Changing a nanobody against an acyl carrier protein

The target was an acyl carrier protein from Actinomycetota.

Target sequence: MFRKIQSILAERLGKDPEEITMESLLNEDLEVDSLDLVDLSMTLEDEYGIDILEGDTGEVITVGDVIRLVLDRLLEREGEVK

Starting nanobody, numbered sequentially: DVQLQESGGGSVQAGGSLTLSCTASGLILSIDAVGWYRQAPGKERELIATIFFDGGTNYKDSVQGRFIITRDNTGDNTKSTVTLQMNRLKPEDTAVYYCNTLDVDDGTTTWGQGTRVTVSS

All structures, and every verdict on whether a change helped or hurt binding, came from computation rather than measurement.

1. The F52Y/F53N/D54T mutant was predicted to bind more weakly than the starting nanobody, the first reference. In CDR2, Y52 added a hydrogen bond to target D72, but N53 gave up phenylalanine's packing against target M22, I67 and L71, and T54 lost the salt bridge to target R68. These losses probably outweighed the gain.

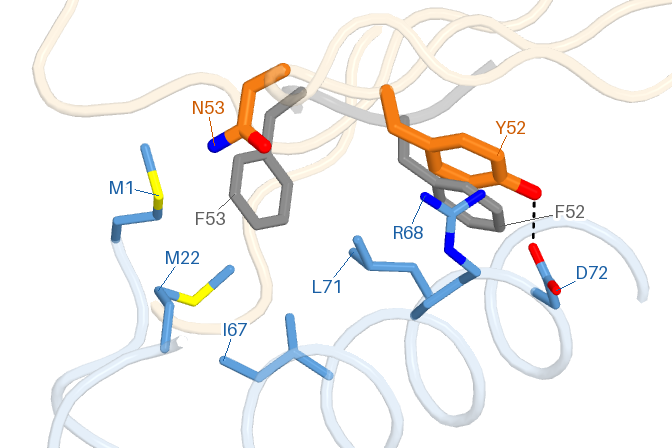
F52Y and F53N near target M22, I67, R68, L71 and D72, with old side chains gray, new ones orange and target residues blue. The close-ups each come from a single predicted structure, whose polar contacts are dashed; a bond that most other predictions lack is treated as absent in the text.

2. The predicted effect of F52Y alone was to leave binding about the same. The ring still lay against target R68, L71 and D72, and its hydroxyl bonded to D72. Binder T50 lost its own hydrogen bond to D72, suggesting an even trade. The reference stayed.

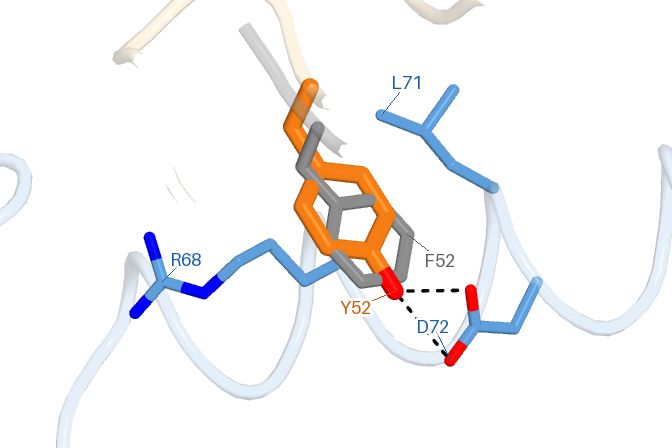
F52Y with target R68, L71 and D72.

3. The D54Q/N58G/D105G mutant showed far poorer predicted binding and could not be placed reliably on the target. The original side chains had supplied a salt bridge to target R68 and hydrogen bonds to target D72 and the M1 backbone. Removing all three may have left too little polar anchoring.

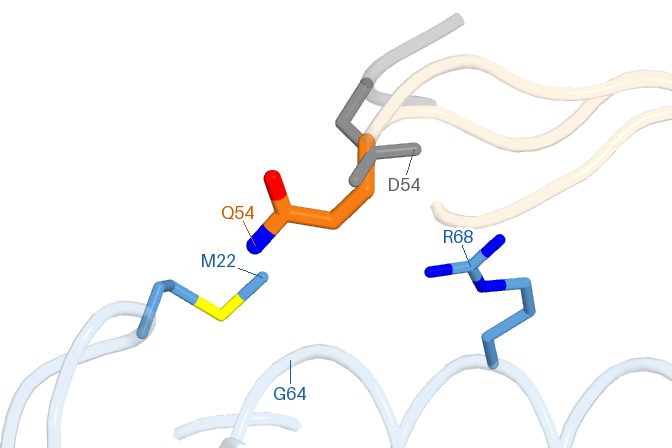
D54Q with target M22, G64 and R68.

4. A33L/F53Y/D54Y was scored as strongly detrimental to predicted binding, and no trustworthy complex emerged. The small A33 in CDR1 had sat against target L71 and L75, where leucine might be crowded. The CDR2 changes also added bulk and removed the charge paired with target R68, so the cause remained open.

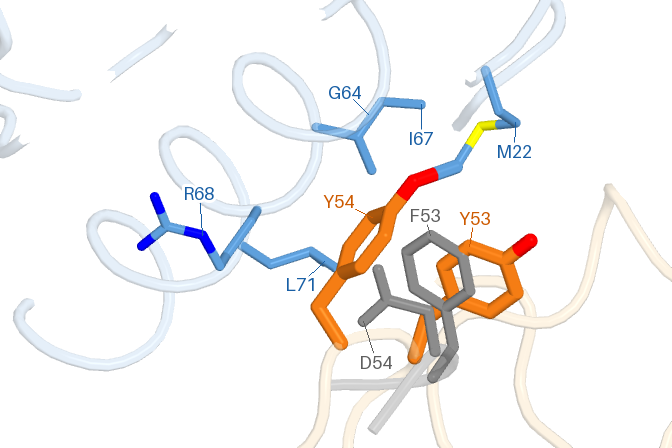
D54Y and F53Y with target M22, G64, I67, R68 and L71.

5. The expected effect of F52R/F53W/D54T was weaker binding. The model gave no dependable arrangement from which to read contacts. Arginine would bring a positive charge near target R68 just as the compensating binder D54 disappeared, one plausible source of trouble.

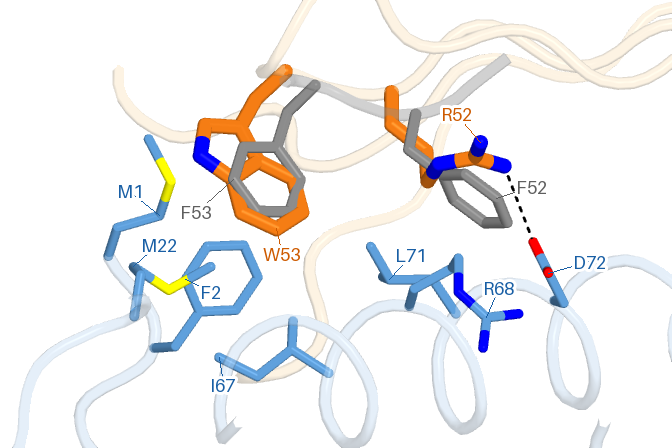
F52R and F53W with target M22, I67, R68, L71 and D72.

6. The F52L/F53H/V104T mutant showed poorer modelled binding, again with an uncertain placement. Both phenylalanines had covered target L71, and V104 in CDR3 had touched target M1. Smaller or more polar replacements may have suited these greasy side chains less well.

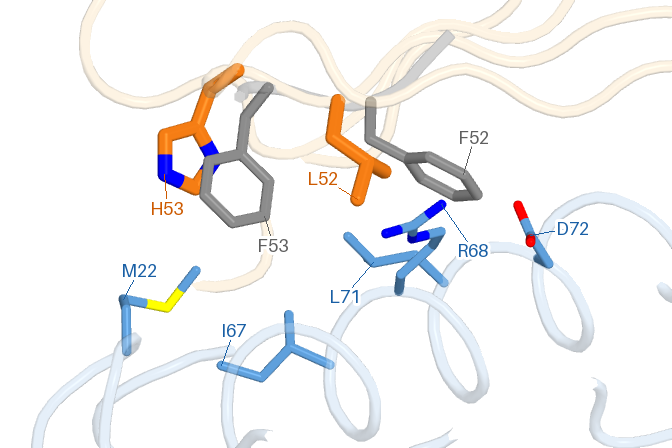
F52L and F53H with target M22, I67, R68, L71 and D72.

7. V104M was scored as beneficial to predicted binding and became the reference. Valine had reached only target M1, whereas methionine nestled among target F2, I5, Y48, I67, V70 and L71. Its long, flexible, nonpolar side chain apparently filled a hydrophobic pocket, more than repaying the lost hydrogen bond from binder D105 to the M1 backbone.

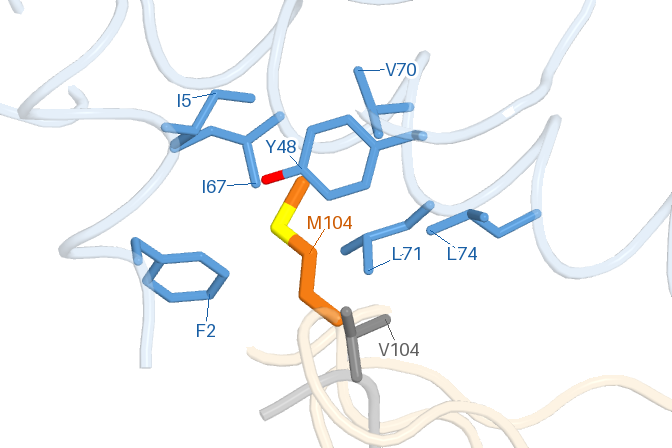
V104M with target F2, I5, Y48, I67, V70 and L71.

8. The predicted effect of F52Q/F53L/T108Y was much weaker binding. Q52 kept its packing and gained hydrogen bonds to target D72 and the R68 backbone. However, L53 lost phenylalanine's hold on target F2, M22, I67 and L71, and Y108 lost threonine's hydrogen bond to target E78. The new bonds seemingly could not compensate.

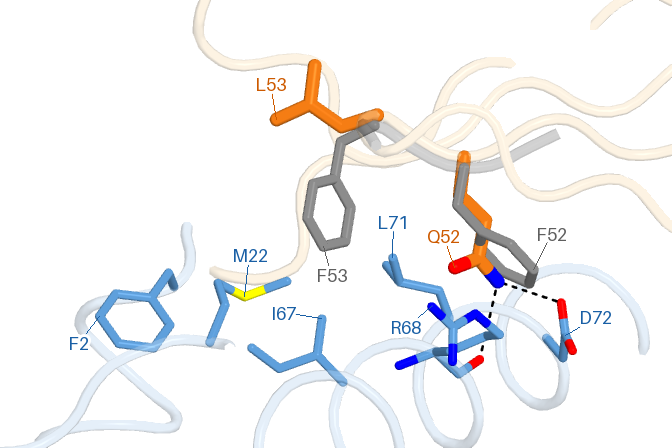
F52Q and F53L with target F2, M22, I67, R68, L71 and D72.

9. The CDR1 mutant I31Y/D32M/V34L showed poorer predicted binding. Positions 31 and 34 made little or no contact before or after. M32 kept target L71 but lost M1 and F2, while binder M104 slipped from target F2 and I5. The larger residues may have disturbed the neighboring pocket contacts.

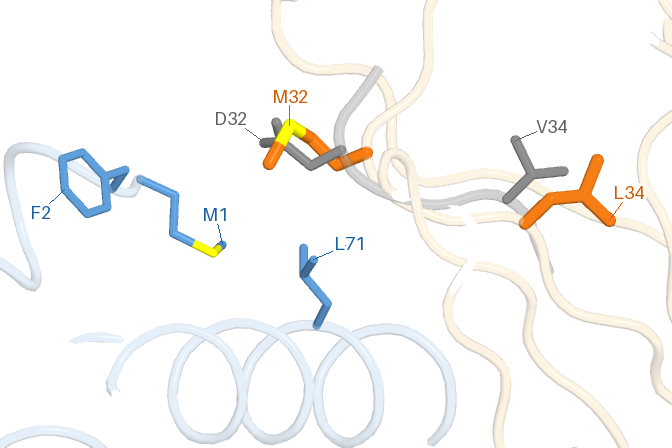
D32M and V34L with target M1, F2 and L71.

10. D54I was scored as beneficial to predicted binding and joined V104M in the reference. The salt bridge to target R68 gave way to packing against target M22, G64, I67 and R68, and the binder's G55 backbone now hydrogen-bonded to R68. Although binder F53 lost several contacts, a snug nonpolar fit at 54 appeared worth more than the charge pair.

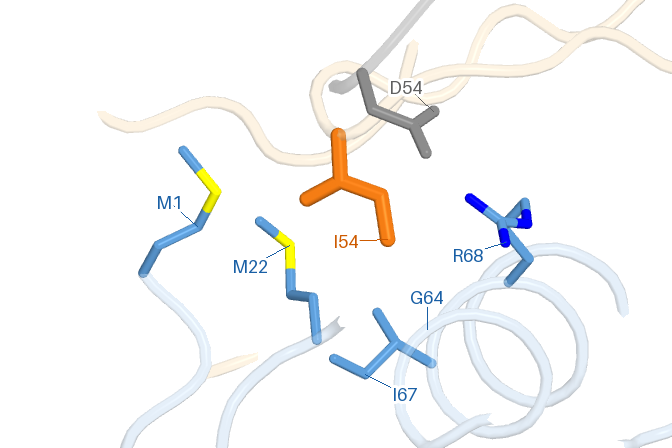
D54I with target M22, G64, I67 and R68.

11. The expected effect of G55Y/N100I/L102F was much weaker binding, and the complex could not be modelled with confidence. G55 had bonded to target R68, N100 had only grazed the target, and L102 had rested on target L71, L74 and L75. Replacing the flexible glycine may have strained CDR2, though that change was never tested alone.

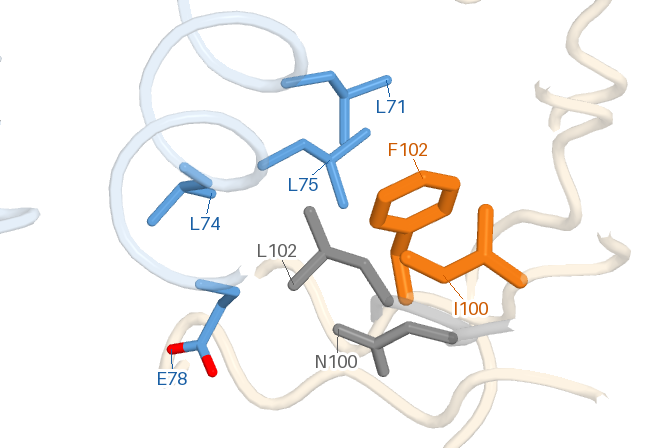
L102F and N100I with target L71, L74, L75 and E78.

12. The L102I mutant showed essentially unchanged predicted binding and was not kept. Isoleucine held on to target L74 and L75 but no longer reached L71, suggesting that this contact was dispensable at position 102.

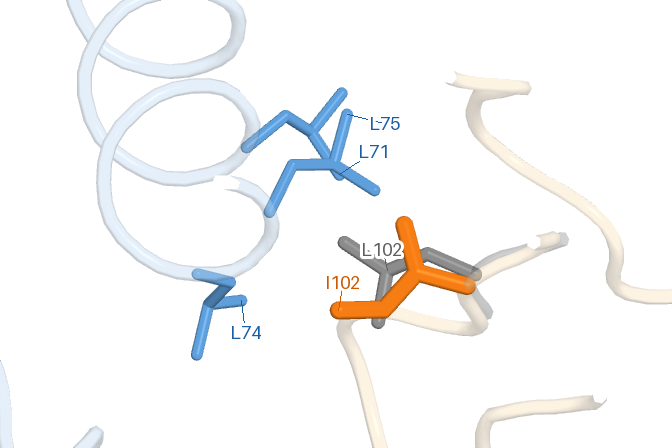
L102I with target L71, L74 and L75.

13. N58L was scored as inconsequential for predicted binding, so the reference stayed. Leucine leaned on target D72 where asparagine had formed a hydrogen bond. Elsewhere, binder T108 gained a bond to target E78 and binder D105 lost one to the target R3 backbone, shifts that may have balanced out.

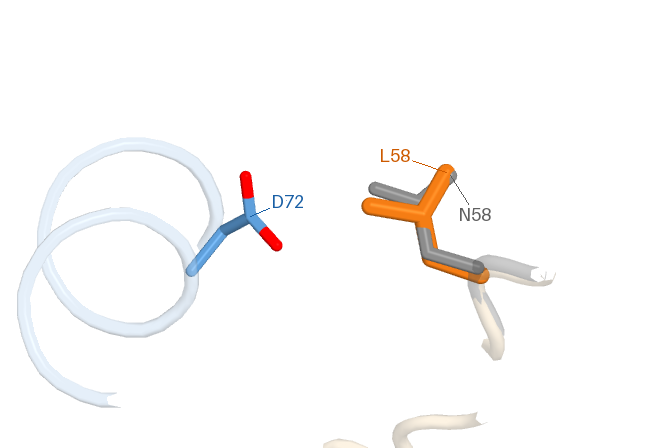
N58L with target D72.

14. The predicted effect of V34T/F52Y/T109S was stronger binding, and all three changes entered the reference. T34 made no lasting contact, Y52 packed against target R68 and L71 but not D72, and S109 preserved threonine's hydrogen bond to target E78. Binder N58 lost its bond to D72. These contacts did not explain the gain.

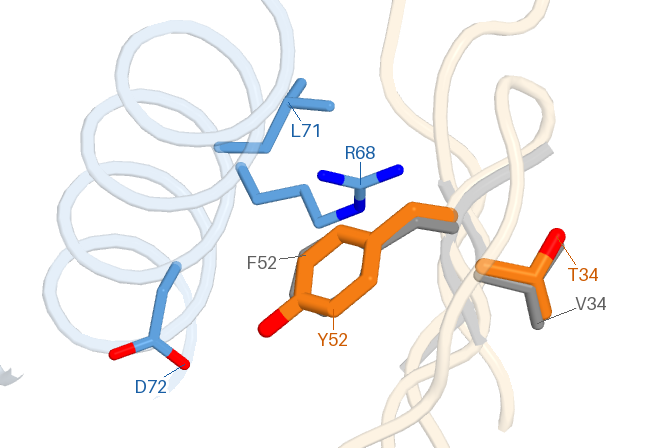
F52Y and V34T with target R68, L71 and D72.

15. The M104P mutant showed far poorer predicted binding. Proline touched target M1, L71 and L74 but lost I67 and V70, which methionine had reached. Its short ring probably left the pocket unfilled and may also have constrained the CDR3 backbone.

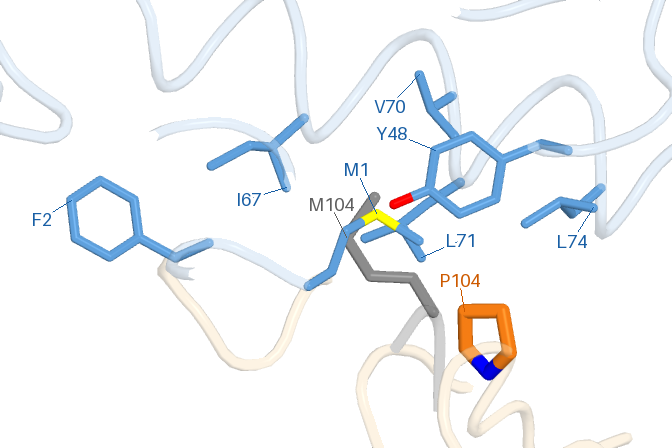
M104P with target M1, I67, V70, L71 and L74.

16. I54Y/N100S/S109G was scored as detrimental to predicted binding. Y54 kept only target M22 of isoleucine's partners, and binder G55 lost its bond to target R68. S100 made no stable contact, and G109 lacked the hydroxyl that had bonded to target E78. Either a poorly fitting ring or the missing hydroxyl could have contributed.

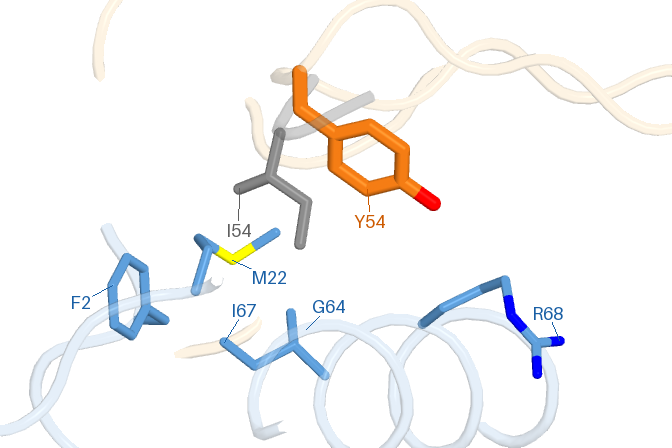
I54Y with target F2, M22, G64, I67 and R68.

17. The expected effect of D32Y was much weaker binding. Aspartate had lain against target M1 and L71, whereas tyrosine found no consistent partner. Together with the earlier mutant containing D32M, this suggested that the site accommodated large side chains poorly.

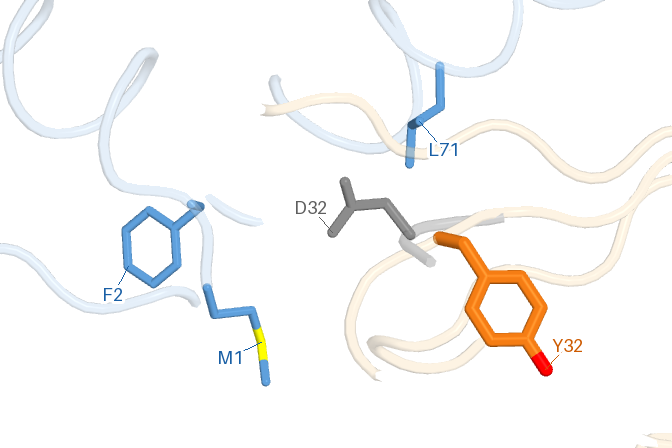
D32Y with target M1, F2 and L71.

18. The T50R/L102Y/D103N mutant showed better predicted binding and became the reference. R50 kept threonine's contact with target L75 and added salt bridges to target D72 and E76. Y102 retained target L74 and L75 while exchanging L71 for E78, and position 103 stayed out of contact. Pairing arginine with two acidic residues was an attractive explanation, but no mutant isolated it.

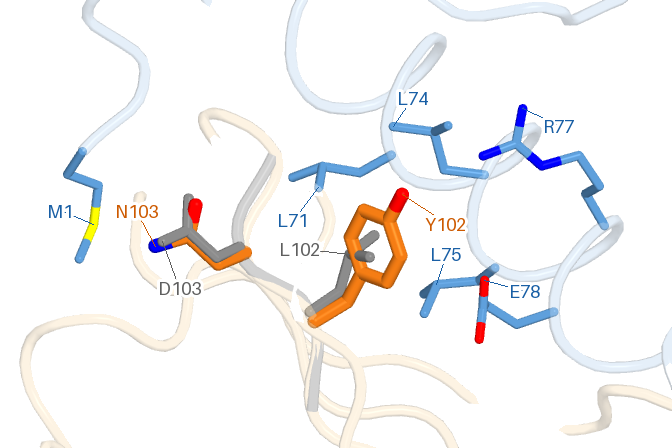
L102Y and D103N with target L71, L74, L75, R77 and E78.

19. L29F/N58R/Y102W was scored as strongly detrimental to predicted binding and yielded no reliable placement. L29 had merely brushed target M1, N58 had bonded to target D72, and Y102 had covered target L74, L75 and E78. Each replacement was larger, so crowding was possible, but there were no contacts to confirm it.

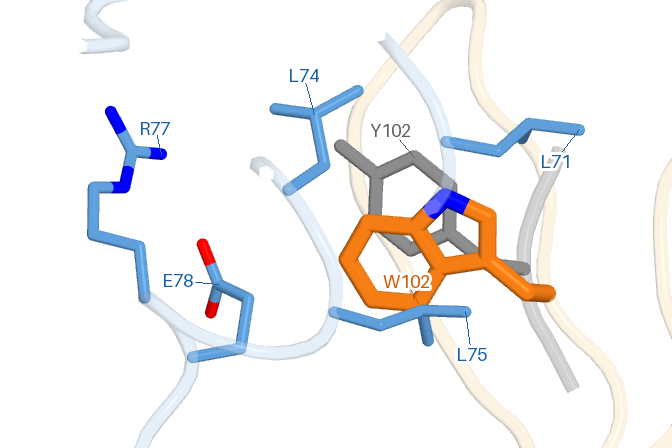
Y102W with target L71, L74, L75, R77 and E78.

The best design was the reference from mutant 18, carrying V34T/T50R/F52Y/D54I/L102Y/D103N/V104M/T109S. It was predicted to bind far better than the starting nanobody, with a confidently modelled interface.

Final sequence: DVQLQESGGGSVQAGGSLTLSCTASGLILSIDATGWYRQAPGKERELIARIYFIGGTNYKDSVQGRFIITRDNTGDNTKSTVTLQMNRLKPEDTAVYYCNTYNMDDGTSTWGQGTRVTVSS

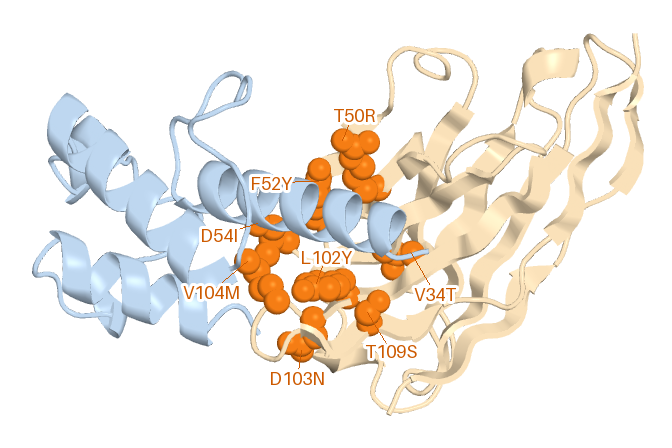
The final complex, with the target pale blue, the binder pale orange and side chains that differ from the start as orange spheres.

For this target, the predictions favored well-fitted nonpolar side chains at two binder positions, each supported by a single change. Position 104 preferred a long, flexible methionine reaching target F2, I5, I67, V70 and L71. Position 54 preferred isoleucine against target M22, G64, I67 and R68, even at the cost of a salt bridge.

Around these, the favored design covered target L71 with an aromatic ring at binder position 52, and target L75 with binder Y37, L47 and Y102. Position 102 needed to pack against target L74 and L75, which leucine, isoleucine and tyrosine all did. The target's acidic residues were met by binder R50 at D72 and E76, and by a small hydroxyl side chain at binder 109 at E78, though both came from combined changes. Binder G55 bonded to target R68, and binder D105 to the backbone of target M1 through K4.

The predictions argued most clearly against proline at binder position 104 and tyrosine at 32. Every mutant that replaced binder F53 or put tyrosine at 54 also fared worse, although always alongside other changes. An extra hydrogen bond did not by itself ensure better predicted binding, particularly when another bond or good packing was lost in exchange.